A lone tryptophan stands out in the site considered here, on a loop beside a set of strands rich in arginines and acidic residues. The target is the conjugal transfer protein TrbH from Desulfovibrionales, and the binder is a nanobody of 114 residues.

Target sequence: MRRIAFVFLLLCLAACARRMPSGPSWCAAEPPAGTAAIAEDAVALLAATYPPGHTSIHLEPAQAGQDENAFAAALESGLRAKGFRIATAPGKALTLAYTLDALEENVWYLRLRLSDGKTFARTYSSGGEPEAGRSLGVRP

Starting nanobody: QVQLVESGGGLVQVGGSLRLSCVVSGSIDDLGYIGWYRQAPGKRREMVADIFDDGTTNYAGSVKGRFTISRDNAKKTSYLQMNNVKPEDTGVYYCRLIDFPSYWGQGTQVTVSS

The two are predicted to dock like this:
Amino acid sequence: MRRIAFVFLLLCLAACARRMPSGPSWCAAEPPAGTAAIAEDAVALLAATYPPGHTSIHLEPAQAGQDENAFAAALESGLRAKGFRIATAPGKALTLAYTLDALEENVWYLRLRLSDGKTFARTYSSGGEPEAGRSLGVRP
Amino acid sequence: QVQLVESGGGLVQVGGSLRLSCVVSGSIDDLGYIGWYRQAPGKRREMVADIFDDGTTNYAGSVKGRFTISRDNAKKTSYLQMNNVKPEDTGVYYCRLIDFPSYWGQGTQVTVSS
């Protein structure tokens, strides 16, 4: 009976293991005019879940050939301004991967994937305003 | 590598029904956004319906009330139920998965005839 309880306990602990983000970050080649506003909202979503003063973030690099994109720059700048520490390597930091792409004309999809298994998703107009009724919250 | 395969297309009479399937295979643990898009001859590809991982759905105005999107995460499959089809529903239907980049299927032809 005690050995069966140990096996169940170990299985429960394994089920709680952190999930690594799948793949690198990605941003469409021509992001929307509202890119800065989208990045600002992304920072607000993260700050609502993670205390900035106690959270180091490692930004997962974009796919090769996307060295400098306006979204990544705005996101990093906004995170620092909010009080997050930006790590140069994963280490103990929370790894963040992002995806920004158009779903249709004037509708943009942002997905944030965190190394603790959480995801955030929201849609925006090209002007960077969140679209009610299509936005997702934190996925447990 | 991730692959999307659409099936269920074909010829359907006006007012009829058709069910499209999109099967996702490859090294992917979670399905995120899944969308169905269509392209008629001479037109750009446009969103028809989409479904997020929390089950939230959206429809183009031209198909709302006639089409229903669903997903089965255990089978890594999305379905598009097309009811009361119209001639303007003719086109190639693509499924799209957004994980880190977008993945697209090869498409399945739907032709609505009278």

All structures and binding outcomes here are computational predictions, and none has been measured. Numbering runs sequentially along each chain and follows no antibody scheme.

At the start, the binder's Y33, F52 and I98, one from each CDR, gather around target Y109. In CDR3, F100 and P101 lie against the target's loop tryptophan, W26. Salt bridges join binder R44, D50, R96 and D99 to target E105, R134, D101 and R111, respectively. Each variant is made from, and compared with, the best design so far, which I call the working design.

D50E, in CDR2, is predicted to destabilize the complex. Glutamate still pairs with target R134, as aspartate does, but binder M47 leaves target E104 and binder N58 leaves R134. New contacts with target Y109 and L103 do not make up the difference. The charge is the same, so the extra methylene probably unsettles the neighbouring side chains. D50 stays.

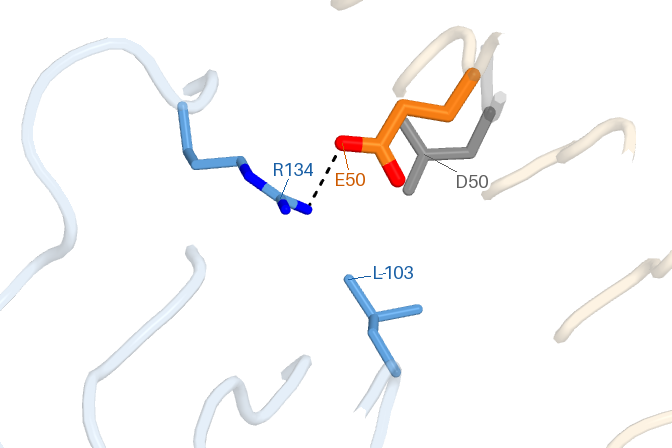
D50E beside target L103 and R134, with the old side chain in gray, the new one in orange and target residues in blue. These views use one predicted model apiece and draw its polar contacts as dashes; some don't hold up in repeat predictions, and the text doesn't count them.

The binder is next altered by Y33W, in CDR1, and its modelled grip loosens. Tyrosine rests on target L103 and Y109, whereas tryptophan trades L103 for target R111 and A121. The whole pose shifts, and binder F52 comes away from target Y109 and T123. The indole seems to fit only by displacing other parts of the interface, so the tyrosine is kept.

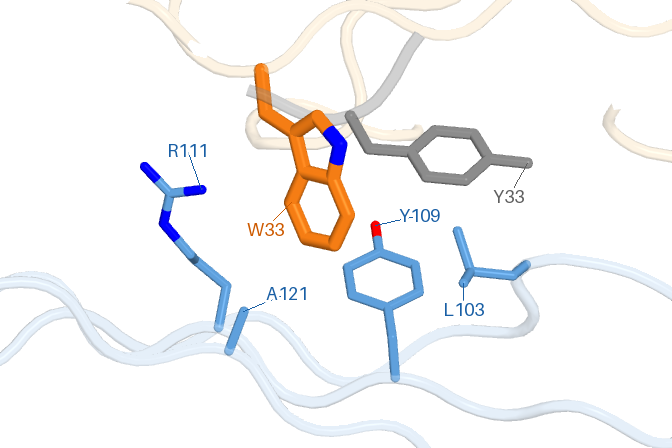
Y33W with target L103, Y109, R111 and A121.

The computed effect of D99A, in CDR3, is favorable. Aspartate forms a salt bridge with target R111 and a backbone hydrogen bond to target T99. Alanine instead bonds to R111 through its backbone, and binder D53 picks up a salt bridge to that arginine. With another acid able to serve R111, the binder may do better without the cost of desolvating a carboxylate at 99. This becomes the working design.

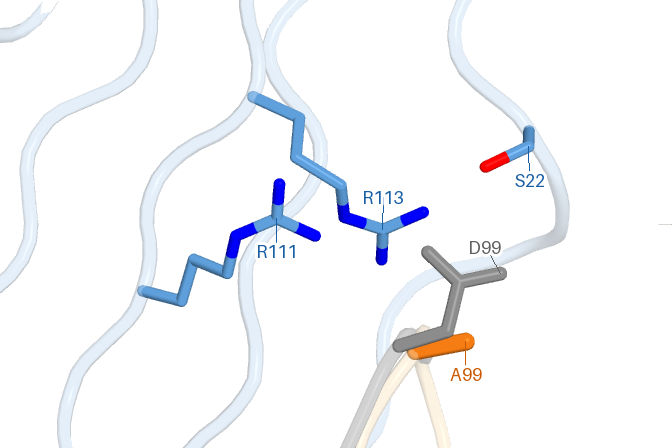
D99A with target S22, R111 and R113.

The P101G mutation leaves predicted affinity about where it was. The proline's contact with target W26 goes, and the glycine backbone bonds to target T99. The rest of CDR3 adjusts: S102 takes over on W26, I98 and A99 engage T99, and F100 slips off target P24. These gains and losses appear to cancel, and the proline is retained.

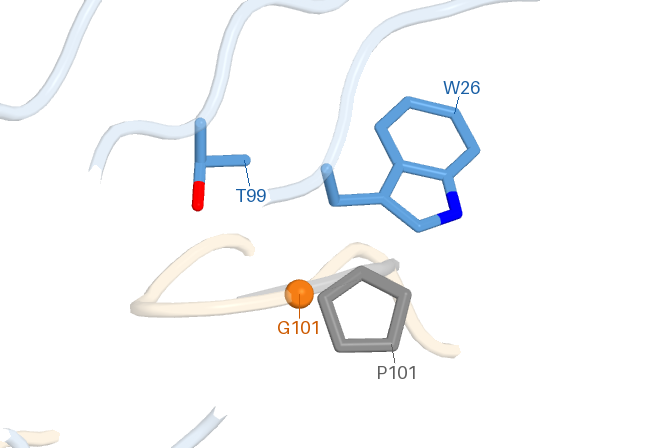
P101G with target W26 and T99.

I98R/F100I is predicted to destabilize the complex severely. In the working design, I98 leans on target Y109 and F100 covers target G23 and P24. The variant cannot be placed reliably, so there are no new contacts to read. A positive charge near the target's arginines and the loss of a flat ring are both plausible causes, but I cannot separate them. Neither mutation is kept.

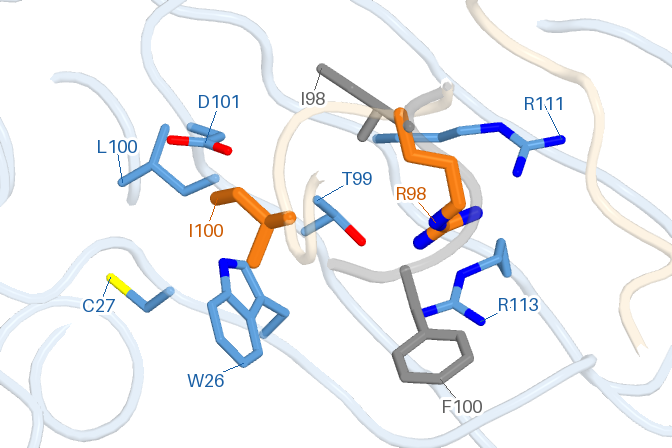
I98R/F100I laid onto the working design's pose, with target W26, T99, D101, R111 and R113 among the residues drawn.

With F100D, the modelled grip is much looser. The aspartate abandons target G23 and P24 for salt bridges with target R111 and R113, and binder S102 loses its hydrogen bond to target D101. Glycine and proline offer a shallow surface that suits an aromatic face, and ion pairs competing with water are apparently a poor substitute for covering it. The variant is dropped.

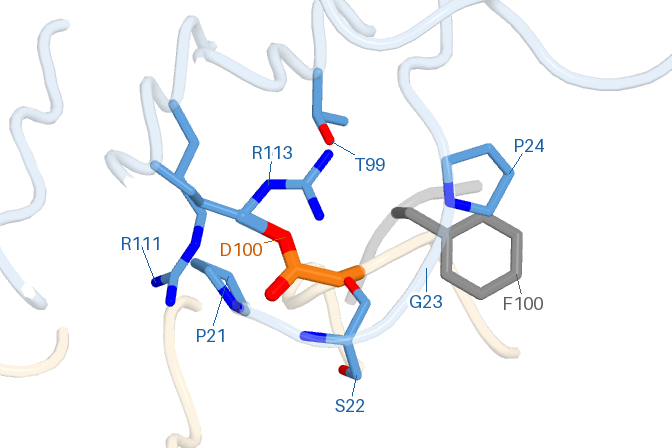
F100D with the target loop from P21 to P24 and target T99, R111 and R113.

D30E/D53L, spanning CDR1 and CDR2, has a detrimental effect on predicted binding. E30 keeps the salt bridge that D30 makes with target R111 in the working design. L53 lies against target T119 and R139 but cannot reproduce the aspartate's salt bridges to R111 and R139. That lost charge is the likelier cause, although neither mutation is tested alone. Both aspartates stay.

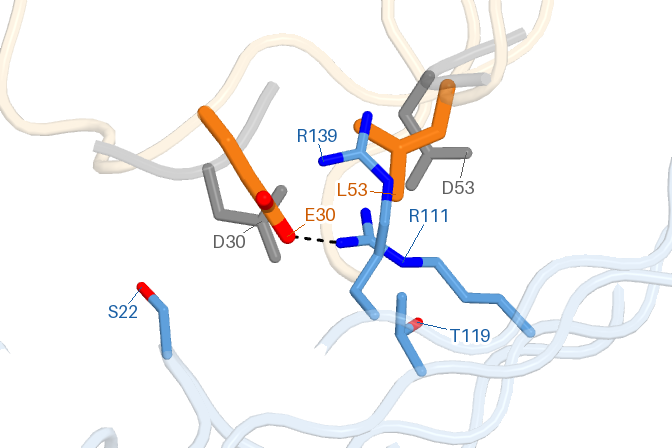
D30E/D53L with target S22, R111, T119 and R139.

The F52W/F100Y pair boosts predicted affinity. At binder 52, tryptophan keeps target Y109 and T123, gives up L103 and L136, and extends along the target strand over A121 and R122. At binder 100, tyrosine covers target G23 and P24 as phenylalanine does, though the backbone bond to target T99 is absent from this model. Broader coverage of the strand could explain the gain, but this variant alone cannot assign the credit. Both mutations enter the working design.

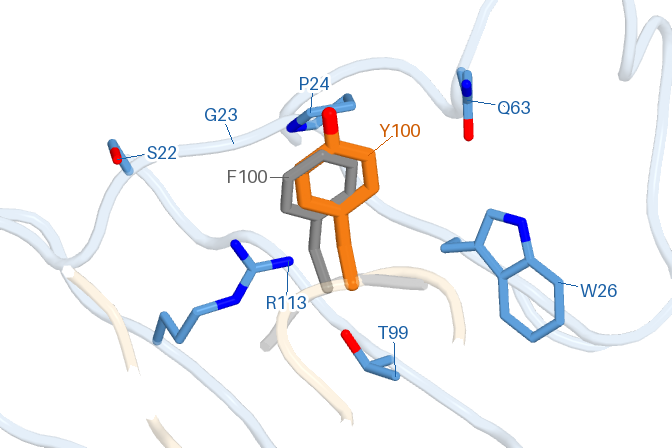
The F100Y mutation of the pair, with target residues including G23, P24, W26, Q63 and T99.

G32P, in CDR1, strongly destabilizes the modelled complex. Glycine only grazes target Y109 and R111. Proline presses on R111, while the adjacent binder Y33 loses Y109 and binder W52 loses target A121 and R122. Proline adds bulk and restricts the backbone, and either could pull these aromatics out of position. The glycine is kept.

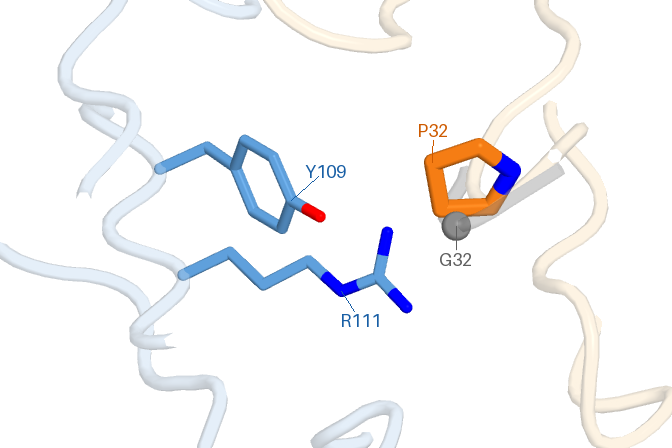
G32P with target Y109 and R111.

The reversion W52F loosens the predicted grip. Phenylalanine holds target Y109 and T123 and reaches L103 and S135, but no longer covers A121 and R122. Because binder Y100 is unchanged, this variant isolates position 52 and shows that the tryptophan contributes in its own right, probably through its longer reach along the strand. W52 stays.

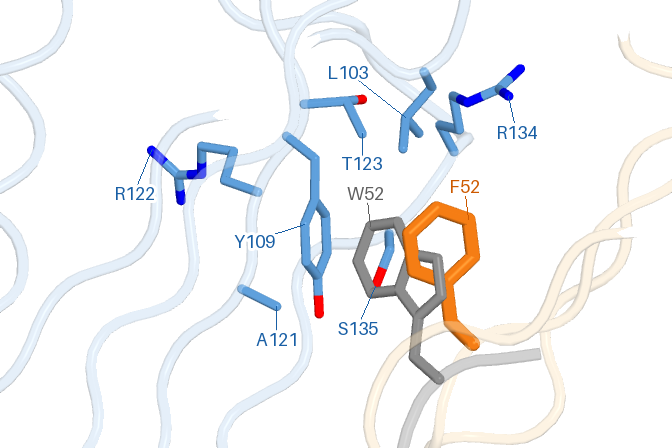
W52F with target L103, Y109, A121, R122, T123, R134 and S135.

The computed effect of D50R/R96G is severely detrimental. In the working design's model, D50 only brushes target L103, while R96 pairs with target D101 and hydrogen bonds to the backbone of target A102. No trustworthy pose emerges for the variant. Glycine cannot make those side-chain bonds, and arginine at 50 would put a like charge near target R134, so either or both may be responsible. The pair is discarded.

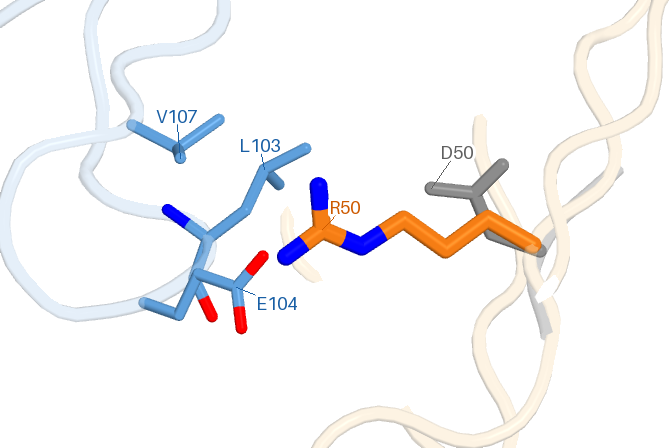
The D50R mutation of the pair, laid onto the working design's pose, with target L103, E104 and V107.

Y33N/W52F greatly compromises predicted affinity. Both mutations shrink side chains that rest on target Y109, and again the binder's placement is too uncertain to interpret. W52F alone is less damaging, which suggests that losing the ring at binder 33 adds to the harm, at least alongside the smaller residue at 52. The working design is unchanged.

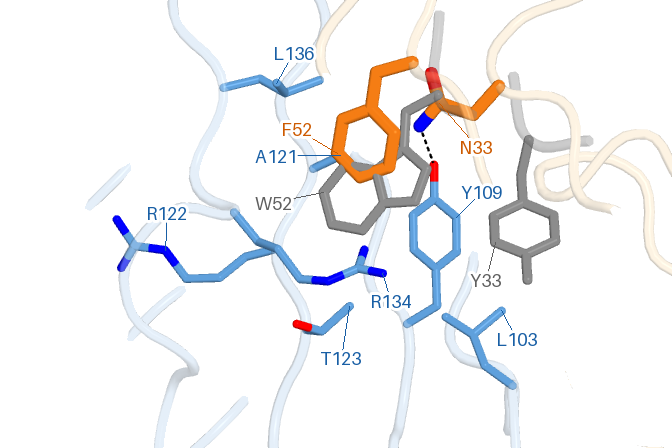
Y33N/W52F with target residues including L103, Y109, A121, R122 and T123.

P101R, in CDR3, is predicted to stabilize the complex. Arginine lies against target W26, as proline does, and binder Y100 now reaches W26 too. A long side chain ending in a guanidinium suits an indole, and removing proline may let the loop settle closer. Glycine at this position brought no gain in an earlier background, so the arginine side chain itself probably matters. This is the new working design.

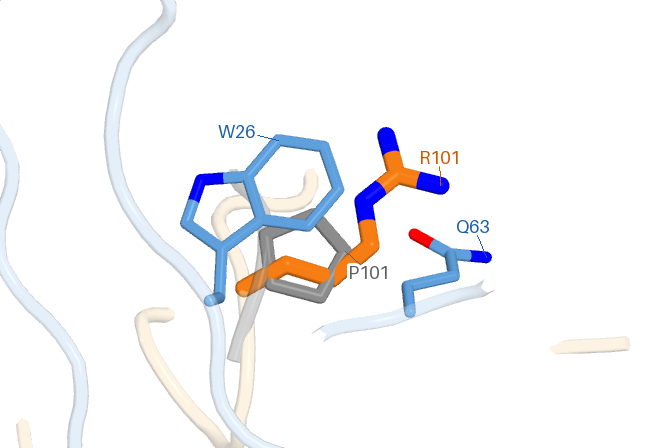
P101R with target W26 and Q63.

Changing the binder by Y33I weakens its modelled hold. Isoleucine keeps target Y109 but not target L103, which binder Y37 picks up. Meanwhile W52 withdraws from target A121 and R122, and D53 no longer lies against target R139. Hydrophobicity alone seems insufficient here, and the tyrosine's shape may help position CDR2. Y33 is retained.

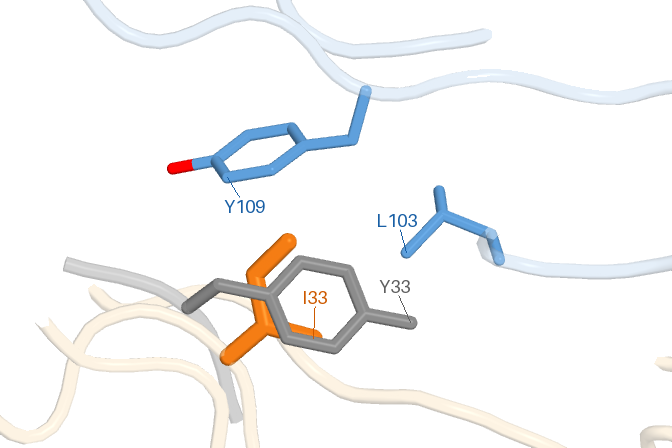
Y33I with target L103 and Y109.

The effect of A99L on predicted binding is unfavorable. Alanine makes only glancing contact with target T99 and R111, and leucine adds just a similarly marginal approach to target R113. Elsewhere, binder N58 loses target R134. The contacts do not explain the result well, though a larger nonpolar group may have little to gain beside these arginines. Alanine stays.

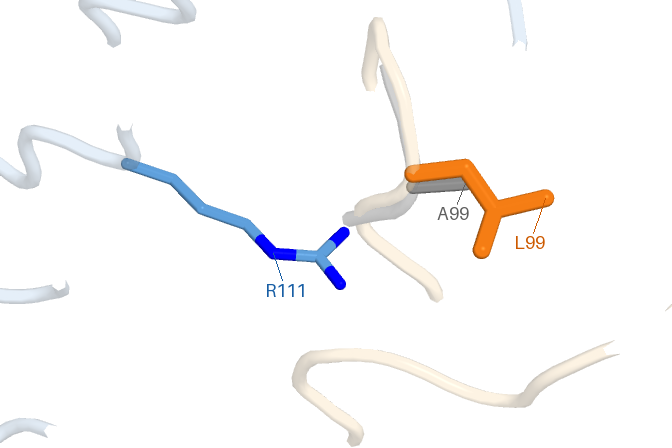
A99L with target R111.

The Y100W mutation has little effect on expected affinity. Both rings contact target G23, P24, W26 and Q63, and both residues bond through the backbone to target T99. Tryptophan loses the tyrosine's hydrogen bond to Q63, and binder D53 parts from target R139. This patch seems to accept either aromatic without rewarding the larger one, and the working design keeps Y100.

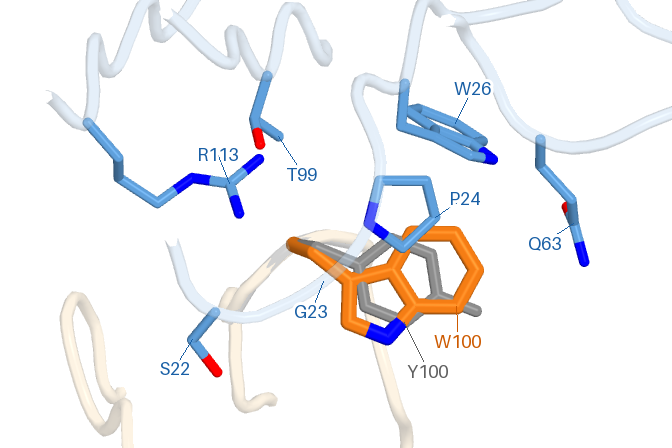
Y100W with target residues including G23, P24, W26, Q63 and T99.

N58D, in CDR2, leaves the predicted stability of the complex essentially unchanged. Asparagine rests against target R134, and aspartate turns that contact into a salt bridge. The new attraction may be offset by desolvation, or by sharing the arginine with binder D50. The mutation is not carried forward.

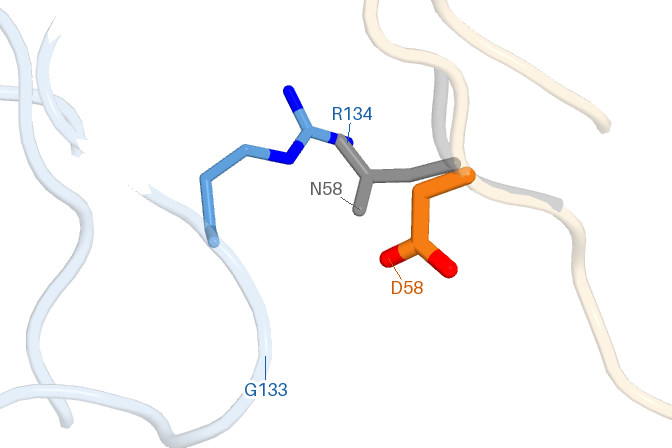
N58D with target G133 and R134.

The best design overall carries F52W/D99A/F100Y/P101R. It is predicted to bind far better than the starting nanobody, and its interface is modelled with confidence.

Final nanobody: QVQLVESGGGLVQVGGSLRLSCVVSGSIDDLGYIGWYRQAPGKRREMVADIWDDGTTNYAGSVKGRFTISRDNAKKTSYLQMNNVKPEDTGVYYCRLIAYRSYWGQGTQVTVSS

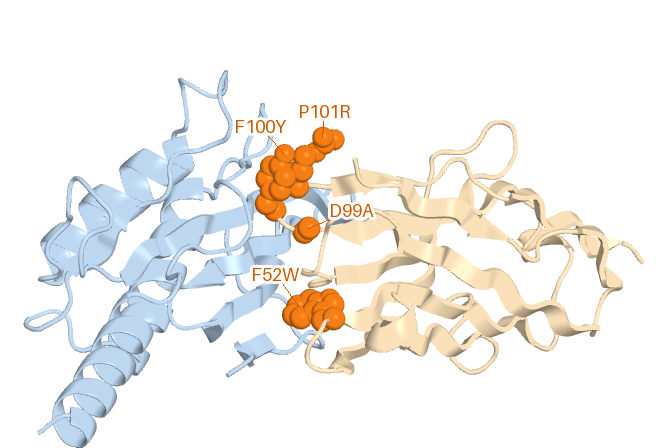
The whole final complex, with the target in pale blue, the binder in pale orange and the side chains of F52W/D99A/F100Y/P101R as orange spheres.

For this target, the predictions favor aromatic coverage of two patches. Around target Y109, they prefer tryptophan to phenylalanine at binder 52, and tyrosine to either tryptophan or isoleucine at binder 33, with binder I98 alongside. On the target's G23, P24 and W26 loop, they favor an aromatic at binder 100, where tyrosine and tryptophan do about equally well, followed by arginine at 101. At binder 99, a small alanine fares better than aspartate or leucine.

Around these patches, the favored design matches the target's charges. Binder D30, D50 and D53 face the target's arginines, while binder R44 and R96 face target E105 and D101, although the contribution of each charge is not isolated. Binder 50 does better with aspartate than with glutamate, and binder 58 accepts asparagine or aspartate.

The predictions argue against replacing the binder's G32 with proline, exchanging the ring at 100 for an acid, and making the paired changes I98R/F100I, D30E/D53L, D50R/R96G or Y33N/W52F. An added salt bridge is not enough to improve predicted binding here, and the mutations that fare best keep both aromatic patches covered.